Client: What surface of the target does the binder cover?

Consultant: A helical face and a neighbouring strand of a putative pterin-4-alpha-carbinolamine dehydratase from a Pseudonocardiales bacterium. All structures and binding outcomes here are computed, not measured.

Client: The target's sequence is: MSARDLATRSCKDCTPGAERLEDAQAAELHLQIDAAWERAADQVIRRVFTFSNFREPFALATQIALLAESQGHHPDLEVSWGKLTVTFTTHHAGGLTESDFVMAAKIDAFAPT

The starting minibinder, our first template, is: NLYFLSEEELAEIRENRMFAIMQYNFFKRAFPGKADVELEDEGIGRYVLRVRFYDDAEKKKNQ

A model of the two together, with the target as the first chain:
């Protein structure tokens, strides 16, 4: 399954009662998103985007926030000069679910390279 | 230490502050009742904007 296939899924259409992924399942999905995404303690995925200005991290954060609203699955965002940090987890599952990786894949489709 | 800052550095600090406040206001107004939006002043034109969206339980409680 490619990153493009994962990005086409809808978080709203994910299986009801989506469960916290086992480490092996999370590792497999991690291979399907940008290598810049870091998986920490199998509880979050995080990506740091860097820029040489104030405008681009703000613009990207706005794009991601609107996507998250449409999908019903939201990150934590940290915006500063030249930097945007995006963190996903599924609080009710106590860790990572498929929705976290679906969101990362969708972001990969429009994030600058 | 502001005493040693150039006029150009002071102007940059003022511009960074203006943009940080604009970003804070944008997110605060764009997602009413849906997120905690915090602006942290780290000094000398350095700011961090943090946006934490509520989950469904928090949204119901906060509305």
């Amino acid at each position: 399954m490619s990153a493009r296939d994962l990005a086409t899924r809808s978080c709203k259409d994910c299986t009801p009662g989506a469960e916290r992924l086992e480490d092996a399942q999370a590792a497999e999905l991690h291979l399907q998103i940008d290598a810049a995404w870091e998986r920490a303690a199998d509880q979050v995925i995080r990506r740091v985007f860097t820029f040489s200005n104030f405008r681009e991290p703000f613009a990207l954060a706005t794009q991601i926030a609107l996507l998250a609203e449409s999908q019903g699955h939201h990150p934590d965002l940290e915006v500063s000069w030249g930097k945007l940090t995006v963190t996903f987890t599924t609080h009710h599952a106590g860790g990572l679910t498929e929705s976290d990786f679906v969101m990362a894949a969708k972001i990969d489709a429009f994030a600058p390279t | 230490n502001l005493y040693f800052l150039s006029e150009e550095e002071l102007a940059e600090i003022r511009e960074n502050r203006m943009f940080a406040i604009m970003q804070y206001n944008f997110f605060k107004r764009a997602f009413p009742g849906k997120a905690d939006v915090e602006l942290e002043d780290e000094g000398i034109g350095r700011y961090v904007l943090r946006v934490r969206f509520y989950d469904d339980a928090e949204k119901k409680k906060n509305q």

Consultant: Changed residues are always the binder's, and those they touch are the target's. The template is the best design so far.

Client: Phe27, in the first helix, touches Phe58 and Ala61; loop residue Phe31 touches Ala65. How do valine at 27 and tyrosine at 31 affect the favourability of binding?

Consultant: It is predicted to fall sharply, with no reliable pose. Lost bulk or an added hydroxyl may disturb this nonpolar patch.

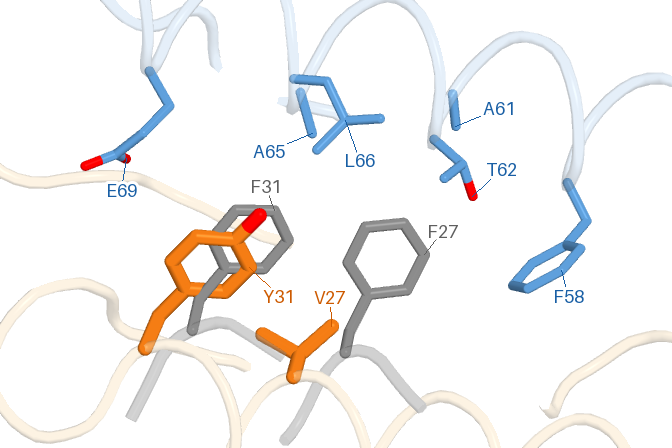
Val27 and Tyr31 near target Phe58, Ala61 and Ala65, with old side chains gray, new ones orange and target residues blue. These views use one predicted model apiece and draw its polar contacts as dashes; the text counts only contacts that most of the models share.

Client: Helical Phe19 meets Phe54, and strand residue Arg52 grazes Asp76. Does a mutant with histidine and glutamine, respectively, hold on more tightly?

Consultant: Seemingly not; its predicted grip stays similar. His19 keeps the Phe54 contact, perhaps as another flat ring, and Gln52 rests against Asp76.

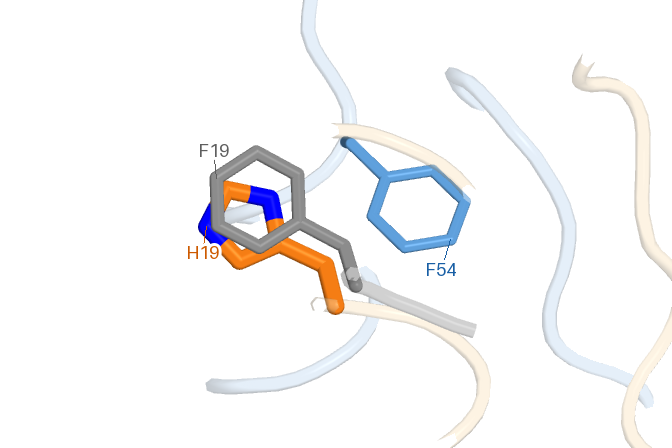
His19 beside target Phe54.

Client: On the strand, Val51 pairs with Leu77 and Phe53 touches Ala65 and His74; Lys59, in the second helix, brushes His74. Do leucine, tyrosine and alanine, respectively, make a stronger partner?

Consultant: No, a weaker one is predicted, its placement uncertain. Leucine favors strands less than valine, which might contribute.

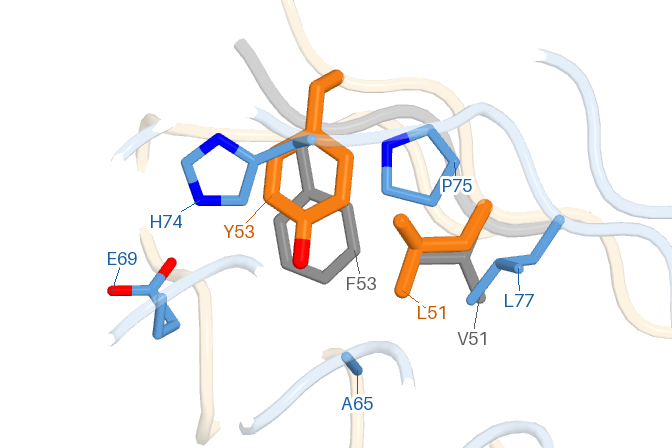
Leu51 and Tyr53 near target Ala65, His74 and Leu77.

Client: Helical Asn16 skims Phe54 and Trp81, Phe31 meets Ala65, and strand residue Leu49 pairs with Val79. Is the binder improved by leucine at 16, alanine at 31 and tyrosine at 49?

Consultant: It appears not; modelled binding worsens greatly, and no clear pose emerges. Losing the ring over Ala65 is one possible cause.

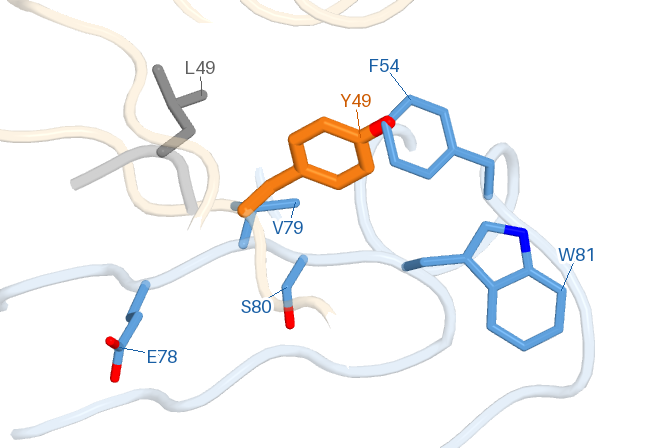
Tyr49 near target Val79, overlaid on the template's pose.

Client: With glycine in place of the peripheral Asn16, and alanine in place of Val51 against Leu77, would binding suffer?

Consultant: Yes, it is expected to, and the pose becomes doubtful. Glycine can loosen a helix, while alanine offers Leu77 less surface.

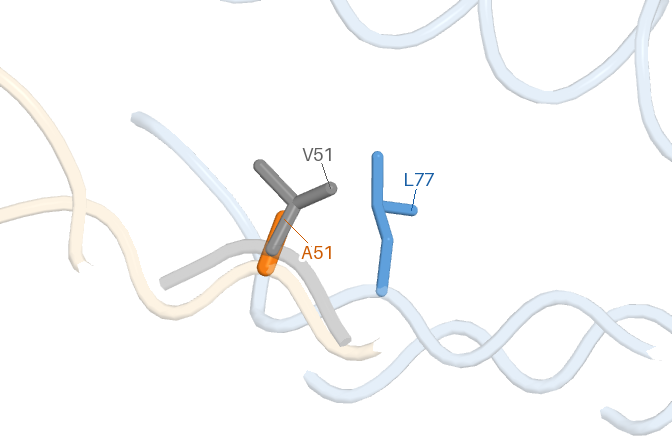
Ala51 beside target Leu77.

Client: Take phenylalanine for Asn16, near Phe54, with methionine for Phe31 and valine for Phe53, both on Ala65. How does binding respond?

Consultant: Its predicted favourability drops steeply, without a dependable pose. Removing both rings may leave Ala65 poorly covered.

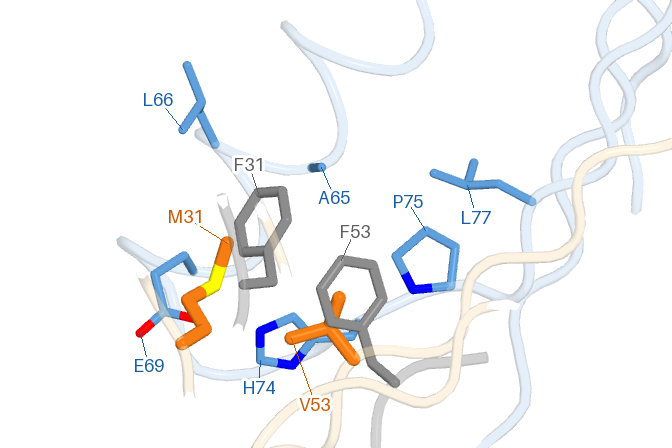
Val53 and Met31 near target Ala65 and His74.

Client: Loop residue Lys34 forms a salt bridge with Glu69; on the strand, Val48 brushes Glu78 and Arg50 bridges to it. Do leucine, phenylalanine and threonine, respectively, tighten the hold?

Consultant: Seemingly not; the modelled grip loosens and the pose is unsettled. Neither glutamate keeps its positive partner, a plausible cost.

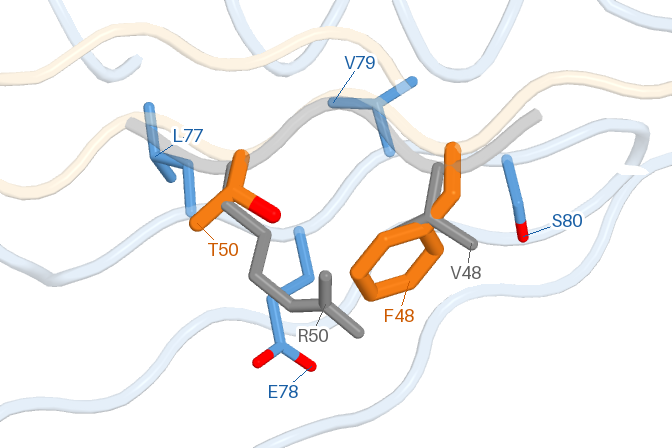
Phe48 and Thr50 near target Glu78.

Client: Do we get a stronger partner with tyrosine for Lys34 at Glu69, glutamine for Tyr47, which skims Val79 and Ser80, and isoleucine for Phe53 at Ala65 and His74?

Consultant: No, a weaker one by prediction. Tyr34 makes no lasting contact, Gln47 stays marginal, and Ile53 keeps only His74. Binder Phe26 and Phe27 also leave Phe58, so both charge pairing and packing probably suffer.

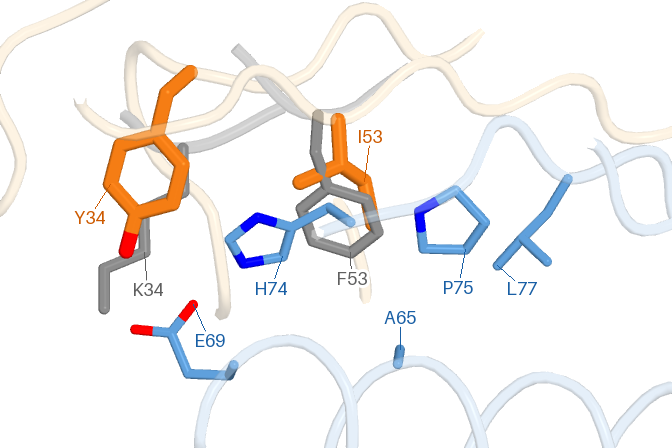
Ile53 and Tyr34 near target Ala65, Glu69 and His74.

Client: Phe19 touches Phe54, Ala20 grazes it, and Leu49 lies against Val79. Do methionine, leucine and glutamate, respectively, improve the binder?

Consultant: Apparently not; computed binding is much worse, with no trustworthy pose. A charge beside nonpolar Val79 could be costly.

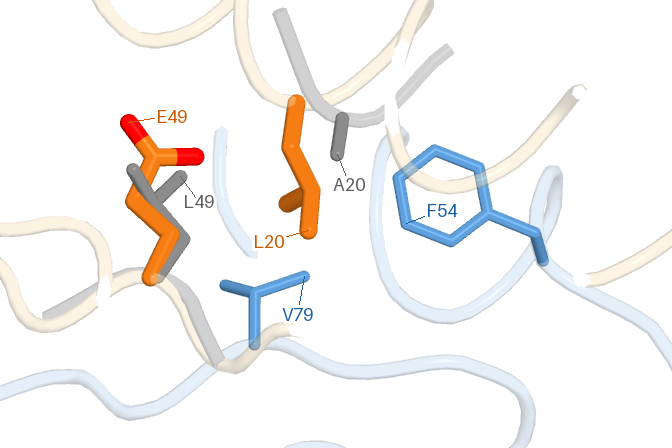
Glu49 and Leu20 near target Phe54 and Val79.

Client: Would binding suffer with tyrosine for Leu49 at Val79, tyrosine for Arg52 near Asp76, and lysine for Phe53 at Ala65 and His74?

Consultant: Yes, severely in the prediction, which finds no firm pose. Lysine may be a poor substitute for a packed ring.

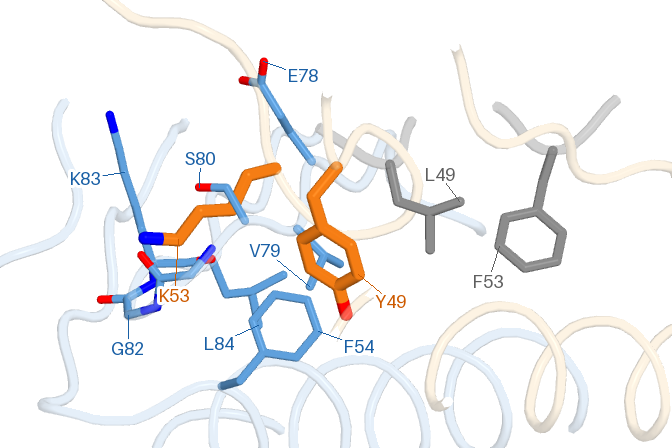
Lys53 and Tyr49, overlaid on the template's pose, with target Phe54 and Glu78 to Leu84.

Client: Helical Phe26 covers Phe58 and Thr62, and Leu49 covers Val79. What do arginine at 26 and glutamine at 49 do to favourability?

Consultant: It goes down in the model. Arg26 only grazes Thr62. Gln49 keeps the backbone hydrogen bond to Val79 but now packs against Phe58, which binder Phe27 leaves. Polar groups probably suit this greasy surface poorly.

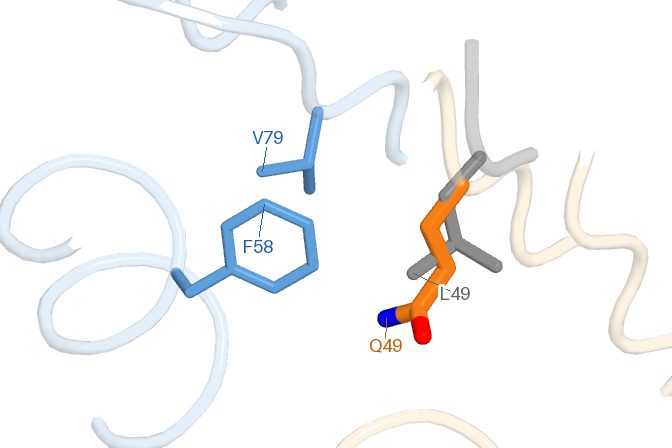
Gln49 near target Phe58 and Val79.

Client: Val48 skims Glu78, Val51 pairs with Leu77, and Arg52 brushes Asp76. Do lysine, isoleucine and glutamine, respectively, hold the target more tightly?

Consultant: Seemingly not; the expected grip is similar. Lys48 adds a salt bridge to Glu78, Ile51 preserves the pairing, and Gln52 meets Asp76. The added contacts don't explain the lack of gain.

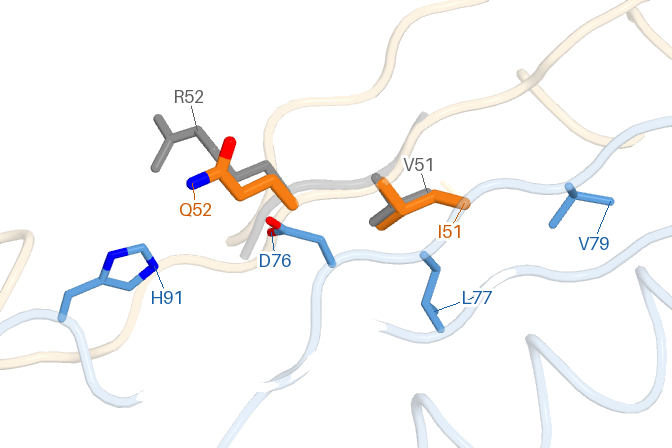
Ile51 and Gln52 near target Asp76 and Leu77.

Client: Is the partner stronger with isoleucine for Ala20 near Phe54, tryptophan for Leu49 at Val79, and leucine for Phe53 at Ala65 and His74?

Consultant: No, it is predicted to be far weaker, and cannot be placed reliably. All three are hydrophobic, so shape may be the problem.

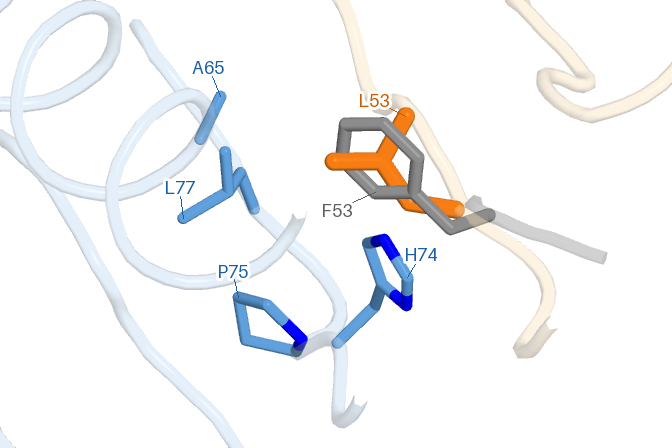
Leu53 near target Ala65 and His74.

Client: Is the binder improved by lysine in place of Phe27, on Phe58 and Ala61, and serine in place of Phe53, on Ala65 and His74?

Consultant: It appears not; predicted binding worsens drastically, leaving no convincing pose. Two rings become polar groups, probably sacrificing hydrophobic burial.

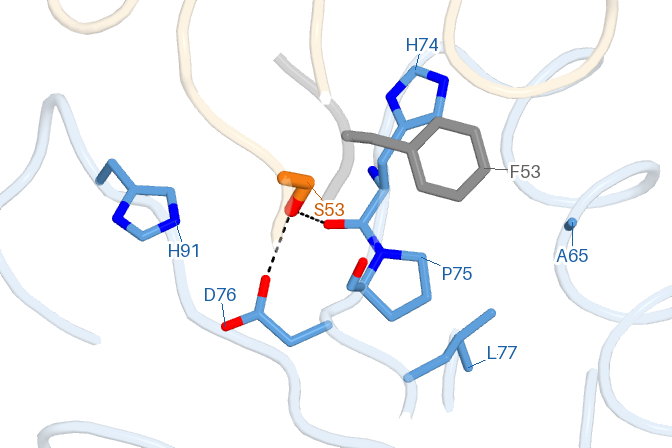
Ser53 near target Ala65 and His74.

Client: In the helix, Glu15 has no regular contact and Gln23 touches Phe54 and Phe58; Leu49 pairs with Val79. With aspartate, valine and phenylalanine, respectively, would binding suffer?

Consultant: No, it is predicted to improve greatly, and this mutant becomes the template. Phe49 keeps its Val79 contacts and reaches Phe58, Val23 lies against Phe58, and Asp15 brushes Arg55. Binder Phe19 and Ala20 also gain Phe58, while Phe26 and Phe27 leave it. A snugger nonpolar enclosure of that ring may be responsible, though no single change can be credited.

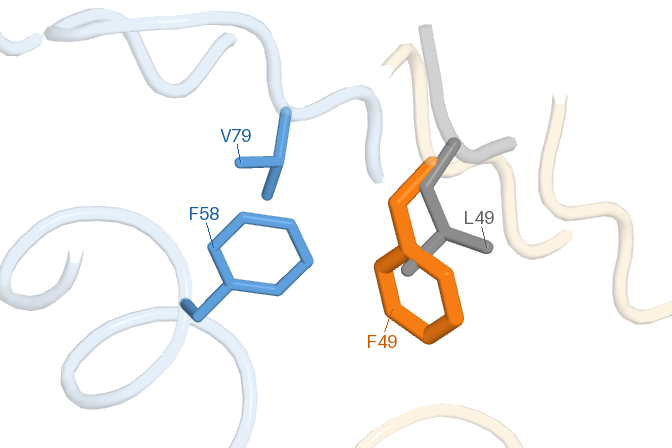
Phe49 near target Phe58 and Val79.

Client: Phe19 now touches Phe54, Arg55 and Phe58, Val23 touches Phe58, and Phe31 touches Ala65 and Glu69. How do isoleucine, proline and tyrosine, respectively, affect favourability?

Consultant: The computed value plunges, and the pose is in doubt. Proline may break the helix where it meets Phe58.

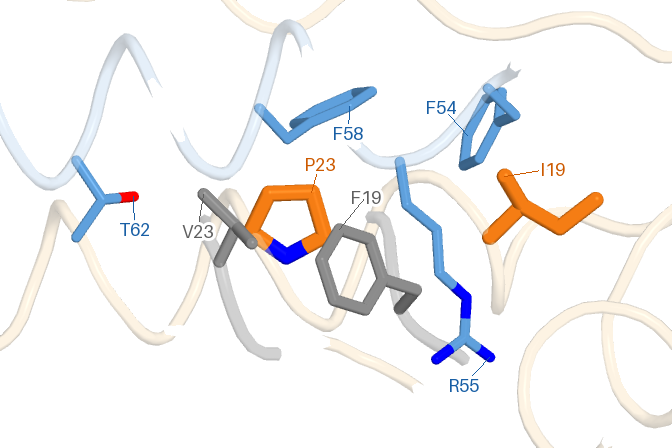
Ile19 and Pro23 near target Phe54 and Phe58, overlaid on the template's pose.

Client: Asp15 brushes Arg55, and Arg50 bridges to Glu78. Does the mutant with glutamine at 15 and asparagine at 50 grip more tightly?

Consultant: Seemingly not; its modelled grip loosens greatly, with no assured pose. Both changes remove a charge that complements the target, which may explain it.

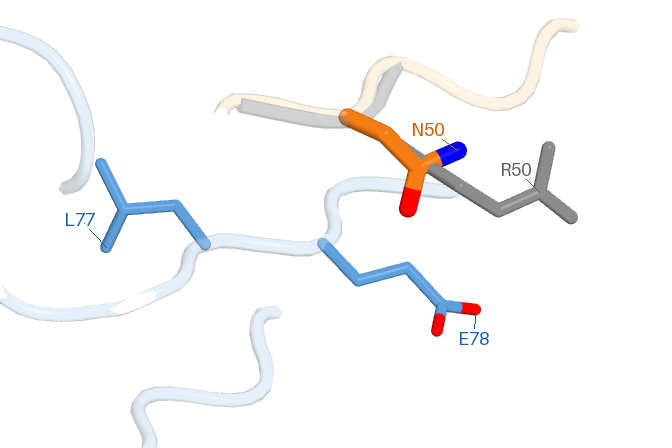
Asn50 near target Leu77 and Glu78.

Client: Does tyrosine in place of Phe19, on Phe54, Arg55 and Phe58, with lysine in place of Arg52, on Asp76, make a stronger partner?

Consultant: Yes, a stronger one is predicted, and it becomes the template. Both residues keep their partners, while binder Ala20 gains Phe54 and Lys34 packs against Glu69. Ring and charge are conserved, but the contacts don't reveal which change helps.

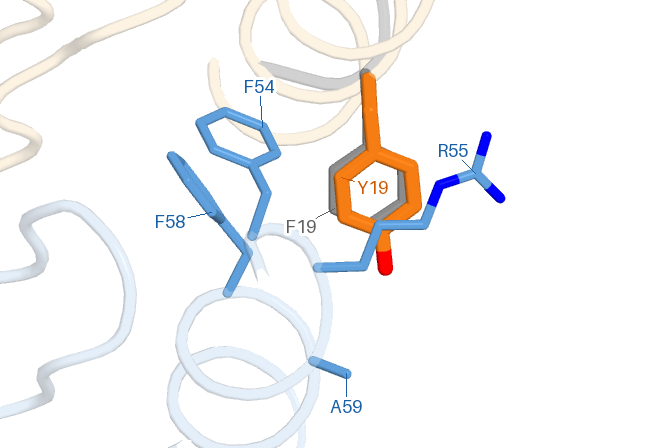
Tyr19 near target Phe54, Arg55 and Phe58.

Client: Val48 and Arg50 both touch Glu78, the arginine through a salt bridge. Do phenylalanine at 48 and threonine at 50 improve the binder?

Consultant: It appears not; predicted binding is much worse. Both still touch Glu78, but the salt bridge disappears and binder Ala20 loses Phe58. The missing charge is a likely cause, as every mutant replacing Arg50 fares worse, though none changes it alone.

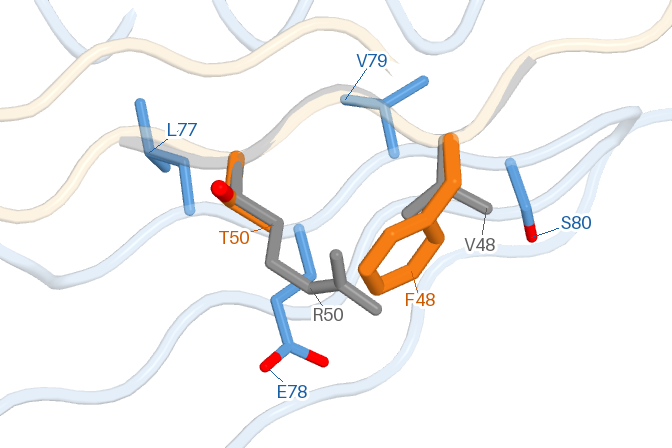
Phe48 and Thr50 near target Glu78.

Client: Which design is best overall?

Consultant: The template carrying Asp15, Tyr19, Val23, Phe49 and Lys52, predicted to bind far better than the start: NLYFLSEEELAEIRDNRMYAIMVYNFFKRAFPGKADVELEDEGIGRYVFRVKFYDDAEKKKNQ

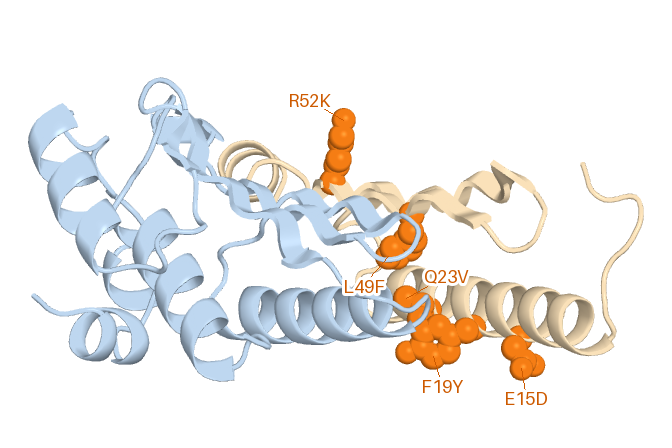
The final complex, target pale blue and binder pale orange, with side chains that differ from the start as orange spheres.

Client: What does this target want from a binder?

Consultant: The predictions favor nonpolar packing around target Phe54 and Phe58, supplied by a ring at binder position 19, small residues at 20 and 23, and phenylalanine at 49. They favor keeping phenylalanines at 26, 27, 31 and 53 along target Thr62, Ala65, Leu66 and His74. The binder's strand should pair with Val79 through position 49 and with Leu77 through valine or isoleucine at 51, while Lys34 and Arg50 balance target Glu69 and Glu78.

They disfavor losing those charges, putting proline or glycine in the helix, replacing the packed phenylalanines with small or charged residues, and using polar groups, tyrosine or tryptophan at 49. Every mutant combines changes, so each preference is an inference.